The target is thioredoxin from Ligilactobacillus.

Target sequence: MAKKTNEHAFAEDIKQAPLVVVDFFADWCGPCKMMAPVLEQLERDFSVKGYRGQVKFLSVDVEHHRKLAEDRNVMNLPTLMIFENGVAKEKVVGYRKYGDLKRYLKEKLAEC

Starting nanobody, numbered sequentially along the chain: EVQLVESGGGLVQAGGSLRLSCVASGITVSINPIAWYRQPPGNERDWVATIARDSTSYADSVKGRFTVSRDNAKNTLYLQMNSLEPEDTATYYCWDWYNRIWGQGTLVTVSS

A model of the two together, with the target as the first chain:
């Protein structure tokens, strides 16, 4: 469900919402597979009326887009890059539970 | 010191087969995710296949034709390439994801 992005679209895609979450993953990454359903549920949670248009979820397959991951200093997988108003704010490295990540994203949205 | 050395490239007729080798030192091939990439003349490096601890994966363009495997005793990976087509012409490289190290490459030319 997260939109796949690439080297050409990345700069514009990270500007498409006040909060953008970019999931860097690979098919060989077990923890990435565990995190995929967490991110899918979060995407649904933030698609409801009160949040619509405020959070966008993107994904990057690092095998197809190795240079994009290198240019962004993504060393470990999974990594979530967090963008606020098009500006890189944080990297969340490793698997995160749904509840923890939901709380984290709500906090990031509240920052103005 | 980490090193990857590819070999087995050459000139082959369309429909033919080749087996490439990637000999590793300074790492253990049964642990690190190691990929084959290829660079067609005048183009960027494209992902071909990855072997990881418990899985293998392939680009759509090579599924069913290419098989990646390893020999842990020789610390060597293999790429078995069958049903070769001219579009498979490229320099083939090993890539170690953890150390971000390339081999020197081995050239495969498929003639029509």
């Amino acid at each position: 469900m997260a939109k796949k992005t690439n080297e050409h679209a990345f700069a514009e895609d990270i500007k498409q919402a006040p909060l953008v979450v970019v999931d860097f993953f690979a098919d060989w990454c077990g923890p990435c597979k565990m995190m995929a359903p967490v991110l899918e549920q979060l995407e649904r949670d933030f698609s409801v009326k009160g949040y619509r248009g405020q959070v966008k979820f993107l994904s990057v397959d690092v095998e197809h887009h190795r240079k994009l991951a290198e240019d962004r200093n993504v060393m470990n997988l999974p990594t979530l890059m967090i963008f606020e108003n098009g500006v890189a704010k944080e990297k969340v490295v490793g698997y995160r539970k749904y509840g923890d990540l939901k709380r984290y994203l709500k906090e990031k949205l509240a920052e103005c | 010191e980490v090193q990857l050395v590819e070999s087995g490239g050459g000139l082959v007729q369309a429909g033919g087969s080749l087996r490439l080798s990637c000999v590793a030192s300074g790492i253990t091939v049964s642990i690190n995710p190691i990929a084959w990439y290829r660079q067609p003349p005048g183009n960027e490096r494209d992902w071909v296949a990855t072997i990881a601890r418990d899985s293998t994966s392939y680009a759509d363009s090579v599924k069913g034709r290419f098989t990646v495997s390893r020999d842990n005793a020789k610390n060597t990976l293999y790429l078995q390439m069958n049903s070769l087509e001219p579009e498979d012409t490229a320099t083939y490289y090993c890539w170690d994801w953890y150390n971000r190290i390339w081999g020197q490459g081995t050239l495969v030319t498929v003639s029509s």

All structures and changes in binding described here are computed, and none has been checked by experiment.

## Step 1: W97Y

Trp97, in the binder's CDR3, rests against Trp28, Val62 and Arg66 of the target. Replacing it with tyrosine is predicted to be damaging. The variant cannot be placed reliably on the target, perhaps because a single ring covers less of this patch than an indole does. The starting design remains the template, the best design so far.

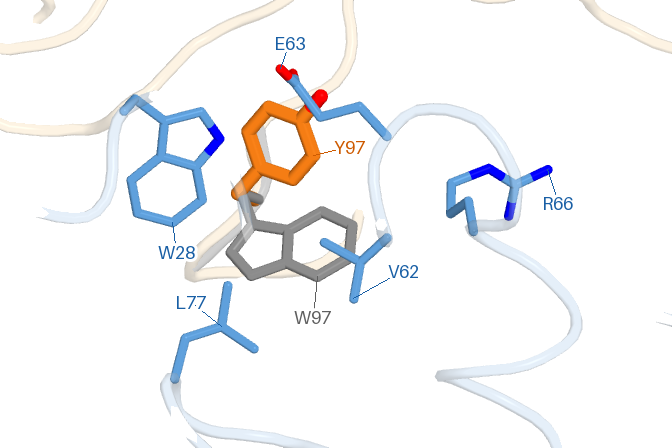
W97Y overlaid on the template's pose near target Trp28, Val62 and Arg66, with the old side chain gray, the new one orange and target residues blue. Each close-up shows one of several predicted models, with close polar atoms joined by dashes; the text goes by what most predictions agree on, which may be fewer bonds.

## Step 2: T50G, A52S, W97F

In CDR2, Thr50 hydrogen-bonds to target Glu63 and Ala52 grazes target Trp28. Both are replaced along with Trp97, and the variant ranks lower. Its binding mode is uncertain. Losing the threonine hydroxyl or shrinking the ring could each be responsible.

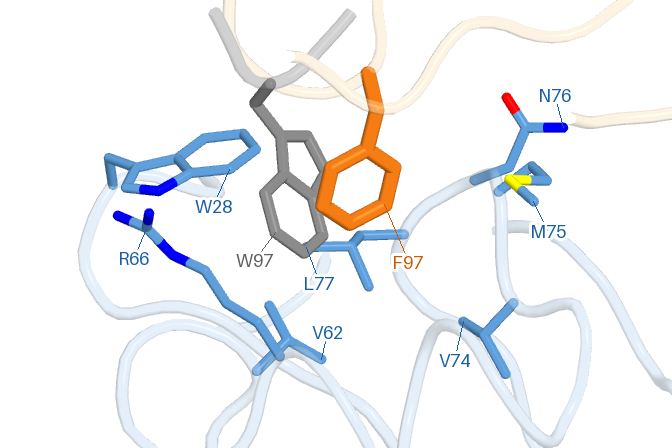
W97F with target Trp28, Val62, Arg66 and Met75.

## Step 3: W97P

Proline now takes the place of Trp97 and its contacts with target Trp28, Val62 and Arg66. The result is a predicted loss, with no dependable pose. Proline offers no aromatic face and restricts the backbone, so the position again appears to need a broad, flat side chain.

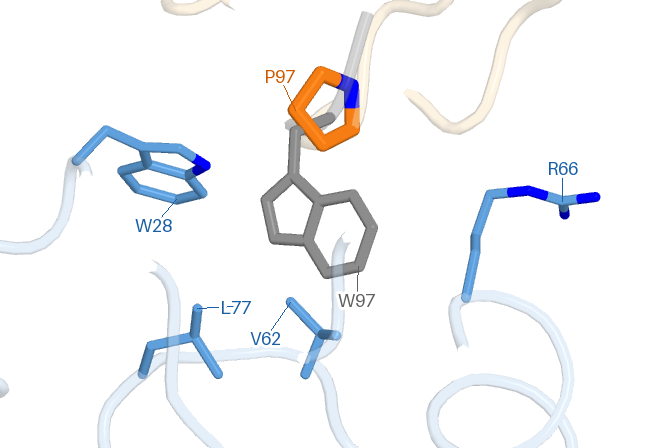
W97P overlaid on the template's pose beside target Trp28, Val62 and Arg66.

## Step 4: A35S, D54N, Y98F

Ala35 in CDR1, Asp54 in CDR2 and Tyr98 in CDR3 make no consistent contact with the target. The triple substitution outperforms the template in silico by a wide margin and replaces it.

Phe98 now lies against target Trp28, Ser35 lightly touches target Glu63, and Asn54 stays out of contact. The new aromatic packing is a plausible contributor, as is removing a negative charge from a binder that faces acidic residues, but this step cannot apportion the credit.

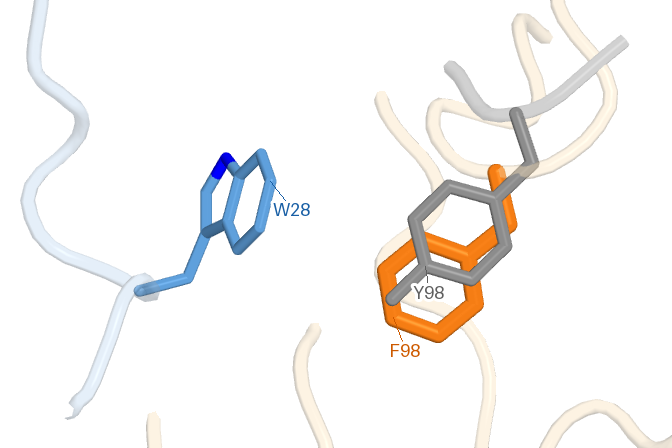
Y98F beside target Trp28.

## Step 5: T50G, S57T, R100Y

Thr50 supplies a hydrogen bond to target Glu63, Ser57 in CDR2 brushes the same glutamate, and Arg100 in CDR3 lies against target Met75. Changing them together brings a large predicted loss. No reliable complex emerges, and the missing hydroxyl at position 50 is only one possible cause.

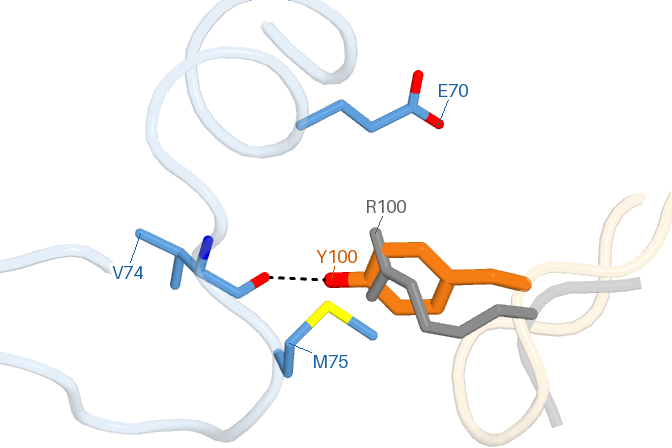
R100Y near target Glu70, Val74 and Met75.

## Step 6: P33F

Pro33 in CDR1 sits against target Trp28. With phenylalanine here, the design ranks far lower and has no well-defined placement. Proline's compact, rigid ring probably fits the indole and shapes CDR1 in a way that a bulkier residue cannot.

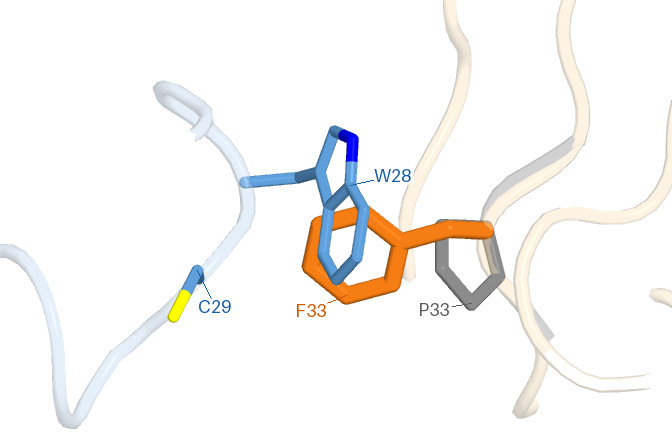
P33F overlaid on the template's pose next to target Trp28 and Cys29.

## Step 7: N32S, S35A, W97Y

Asn32 in CDR1 has no regular partner, Ser35 skims target Glu63, and Trp97 in this template spans target Trp28, Val62, Glu63 and Arg66. The combination is predicted to be severely damaging, and its pose is unresolved. W97Y is already unfavorable alone, so little can be concluded about the CDR1 substitutions.

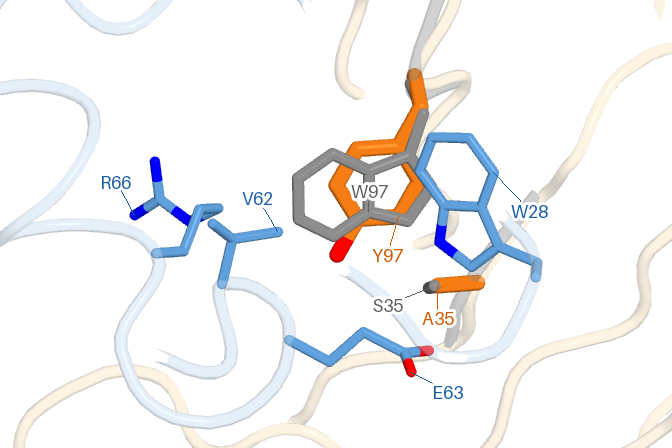
W97Y and S35A overlaid on the template's pose with target Trp28, Val62, Glu63 and Arg66.

## Step 8: T50V

Valine keeps the shape of Thr50 but puts a methyl in place of the hydroxyl that bonds to target Glu63. The variant underperforms heavily in silico.

Val50 packs against target Trp28 and Glu63. Elsewhere, the binder's Ser35 and Tyr37 gain hydrogen bonds to Glu63, and Arg100 gains one to the backbone of target Val74. These additions evidently fail to compensate. The likely cost is a nonpolar group pressed against a carboxylate that has lost a well-placed donor.

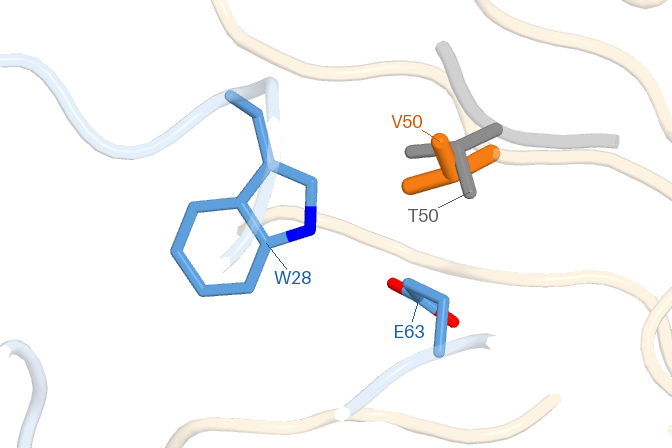
T50V with target Trp28 and Glu63.

## Step 9: S57K

Ser57 makes only glancing contact with target Glu63. Lysine at this position is predicted to be advantageous, and the variant becomes the template.

Lys57 packs against target Asp27 and forms salt bridges with Asp27, Asp61 and Glu63. Its long, flexible side chain brings a positive charge into an acidic cluster that serine hardly reaches. This apparently outweighs the loss of a hydrogen bond from the binder's framework Trp47 to Glu63.

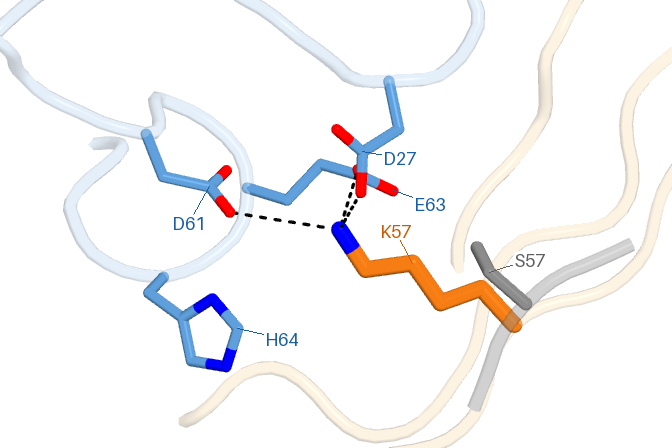
S57K among target Asp27, Asp61, Glu63 and His64.

## Step 10: K57Y, W97Y, R100Y

Tyrosine replaces Lys57 at the target's acidic cluster, Trp97 at the patch around target Val62, and Arg100 at target Met75. The design ranks far below the template and cannot be positioned with confidence. It gives up the lysine's charge pairing and the broad indole at once, and both probably matter.

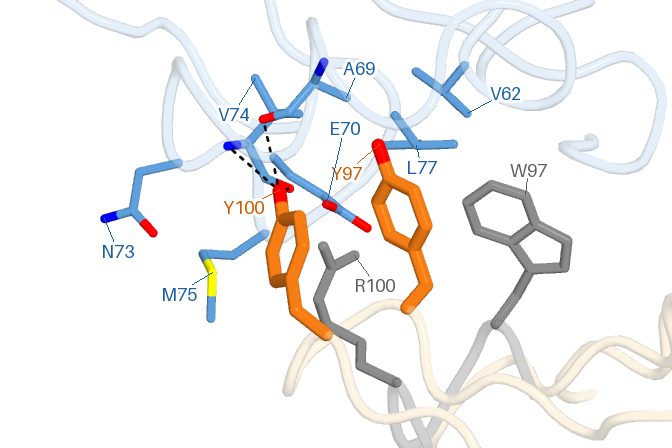
W97Y and R100Y with target Val62, Glu70, Val74 and Met75.

## Step 11: F98Y

Phe98, which rests on target Trp28, reverts to tyrosine while Ser35 and Asn54 stay. This gives a predicted loss.

Tyr98 still packs against Trp28, so the contacts alone do not explain the difference. The hydroxyl may be costly to desolvate without a partner. The reversal supports a share for Phe98 in the gain at step 4.

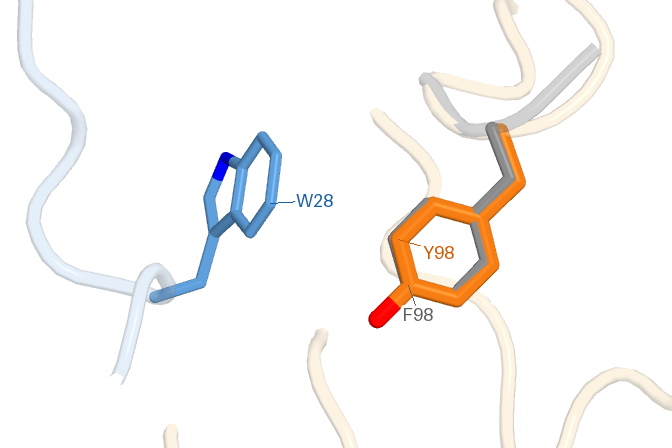
F98Y beside target Trp28.

## Step 12: S35N

Ser35 lies just within reach of target Glu63. Asparagine here is predicted to be strongly damaging, and the model finds no convincing binding mode. Since both alanine and serine allow a defined complex, the position probably has room only for a small side chain.

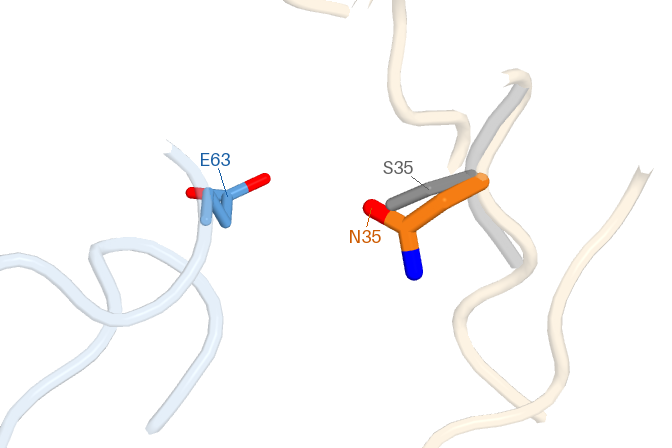
S35N overlaid on the template's pose near target Glu63.

## Step 13: F98W

Tryptophan enlarges the Phe98 ring that meets target Trp28. The variant underperforms the template in silico.

Trp98 makes only marginal contact with Trp28 despite its size. Taken with the tyrosine result, this suggests that a plain phenyl ring suits the spot better than larger, partly polar aromatics.

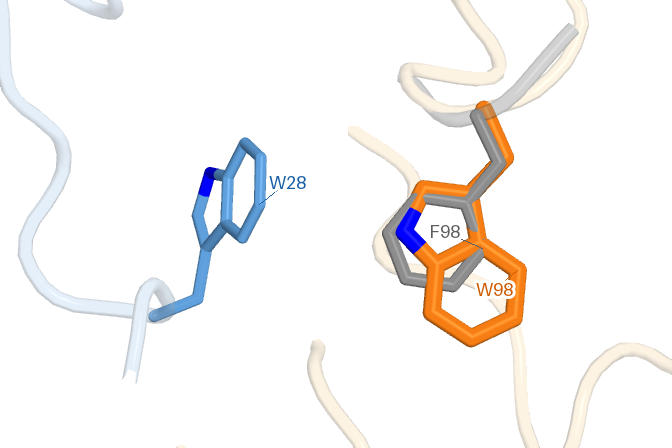
F98W beside target Trp28.

## Step 14: P33S, A52F, R100K

Pro33 lies on target Trp28, Ala52 is at the edge of that ring, and Arg100 contacts target Met75. Substituting them together produces a steep predicted loss and leaves the pose in doubt. A looser CDR1, crowding near Trp28 and the missing guanidinium are all candidate causes.

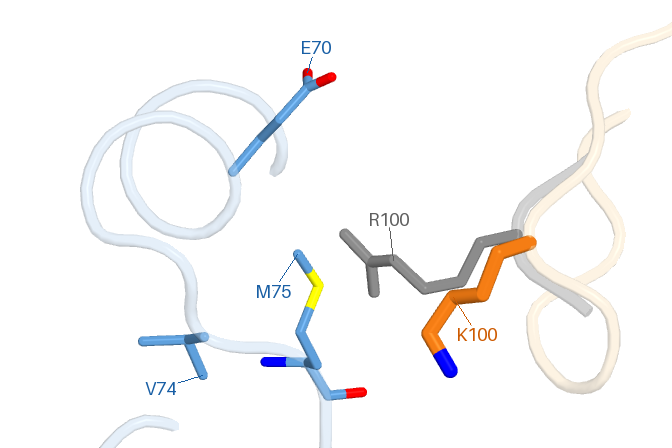
R100K overlaid on the template's pose near target Glu70, Val74 and Met75.

## Step 15: P33Y, K57R, R100Q

These substitutions alter Pro33 at target Trp28, Lys57 at the acidic cluster and Arg100 at target Met75. The variant ranks much lower, without a trustworthy pose. By analogy with P33F, the aromatic at position 33 may be enough to cause this, so whether arginine can stand in for Lys57 remains open.

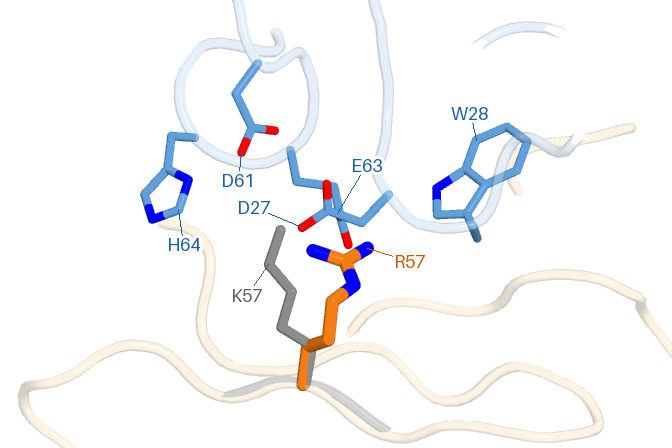
K57R overlaid on the template's pose with target Asp27, Asp61 and Glu63.

## Step 16: R100Y

Arg100, lying against target Met75, is now replaced on its own. The outcome is a large predicted loss.

Tyr100 keeps the packing and adds a hydrogen bond to the Met75 backbone, so the contacts do not account for the drop. Arginine's flexibility, or its charge in the neighborhood of target Glu70, may be what matters. This substitution could also have contributed to the losses at steps 5 and 10.

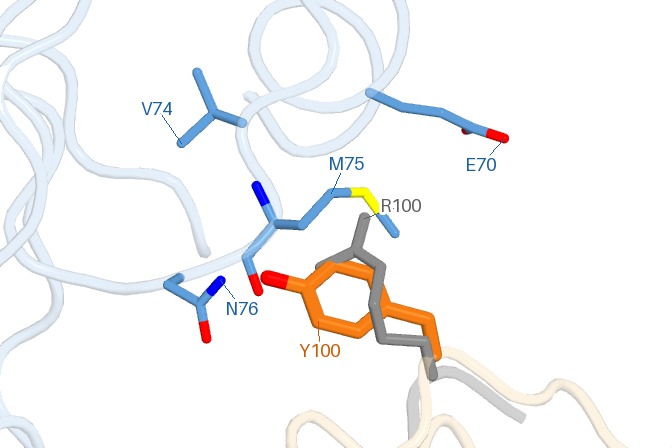
R100Y with target Glu70, Val74, Met75 and Asn76.

## The resulting design

The best design is the template from step 9, carrying A35S, D54N, S57K and Y98F. It ranks far above the start in silico, and its predicted interface is of moderate confidence.

Final sequence: EVQLVESGGGLVQAGGSLRLSCVASGITVSINPISWYRQPPGNERDWVATIARNSTKYADSVKGRFTVSRDNAKNTLYLQMNSLEPEDTATYYCWDWFNRIWGQGTLVTVSS

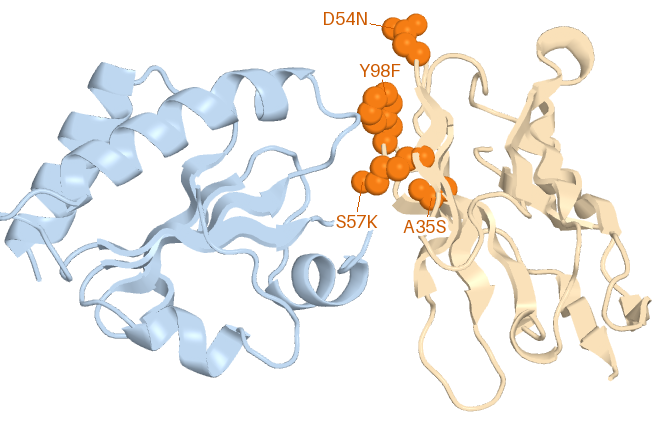
The whole final complex, with the target pale blue, the binder pale orange and the side chains that differ from the start as orange spheres.

## What this target wants

The predictions favor close, nonpolar packing around the target's loop residue Trp28: compact proline at binder position 33, phenylalanine at 98, and tryptophan at 97, which also reaches target Val62, Glu63 and Arg66. The binder's Tyr37, Trp95 and Trp102 pack against the same helical Arg66, and Trp47 lies against Glu63 and His64, although none of these binder positions is varied here.

At the target's acidic Asp27, Asp61 and Glu63, the predictions favor donors and positive charge. Thr50 bonds to Glu63, Tyr37 bonds to its backbone, and Lys57 pairs with the whole cluster. Position 35 appears to need a small residue, and arginine is the best residue tried at position 100, beside target Met75.

The changes to avoid, on this computed evidence, are added bulk at 33 or 35, a smaller side chain at 97, a larger or more polar ring at 98, loss of the hydroxyl at 50, and tyrosine at 100. Extra hydrogen bonds are a poor guide by themselves, since T50V and R100Y both add some and both rank far lower.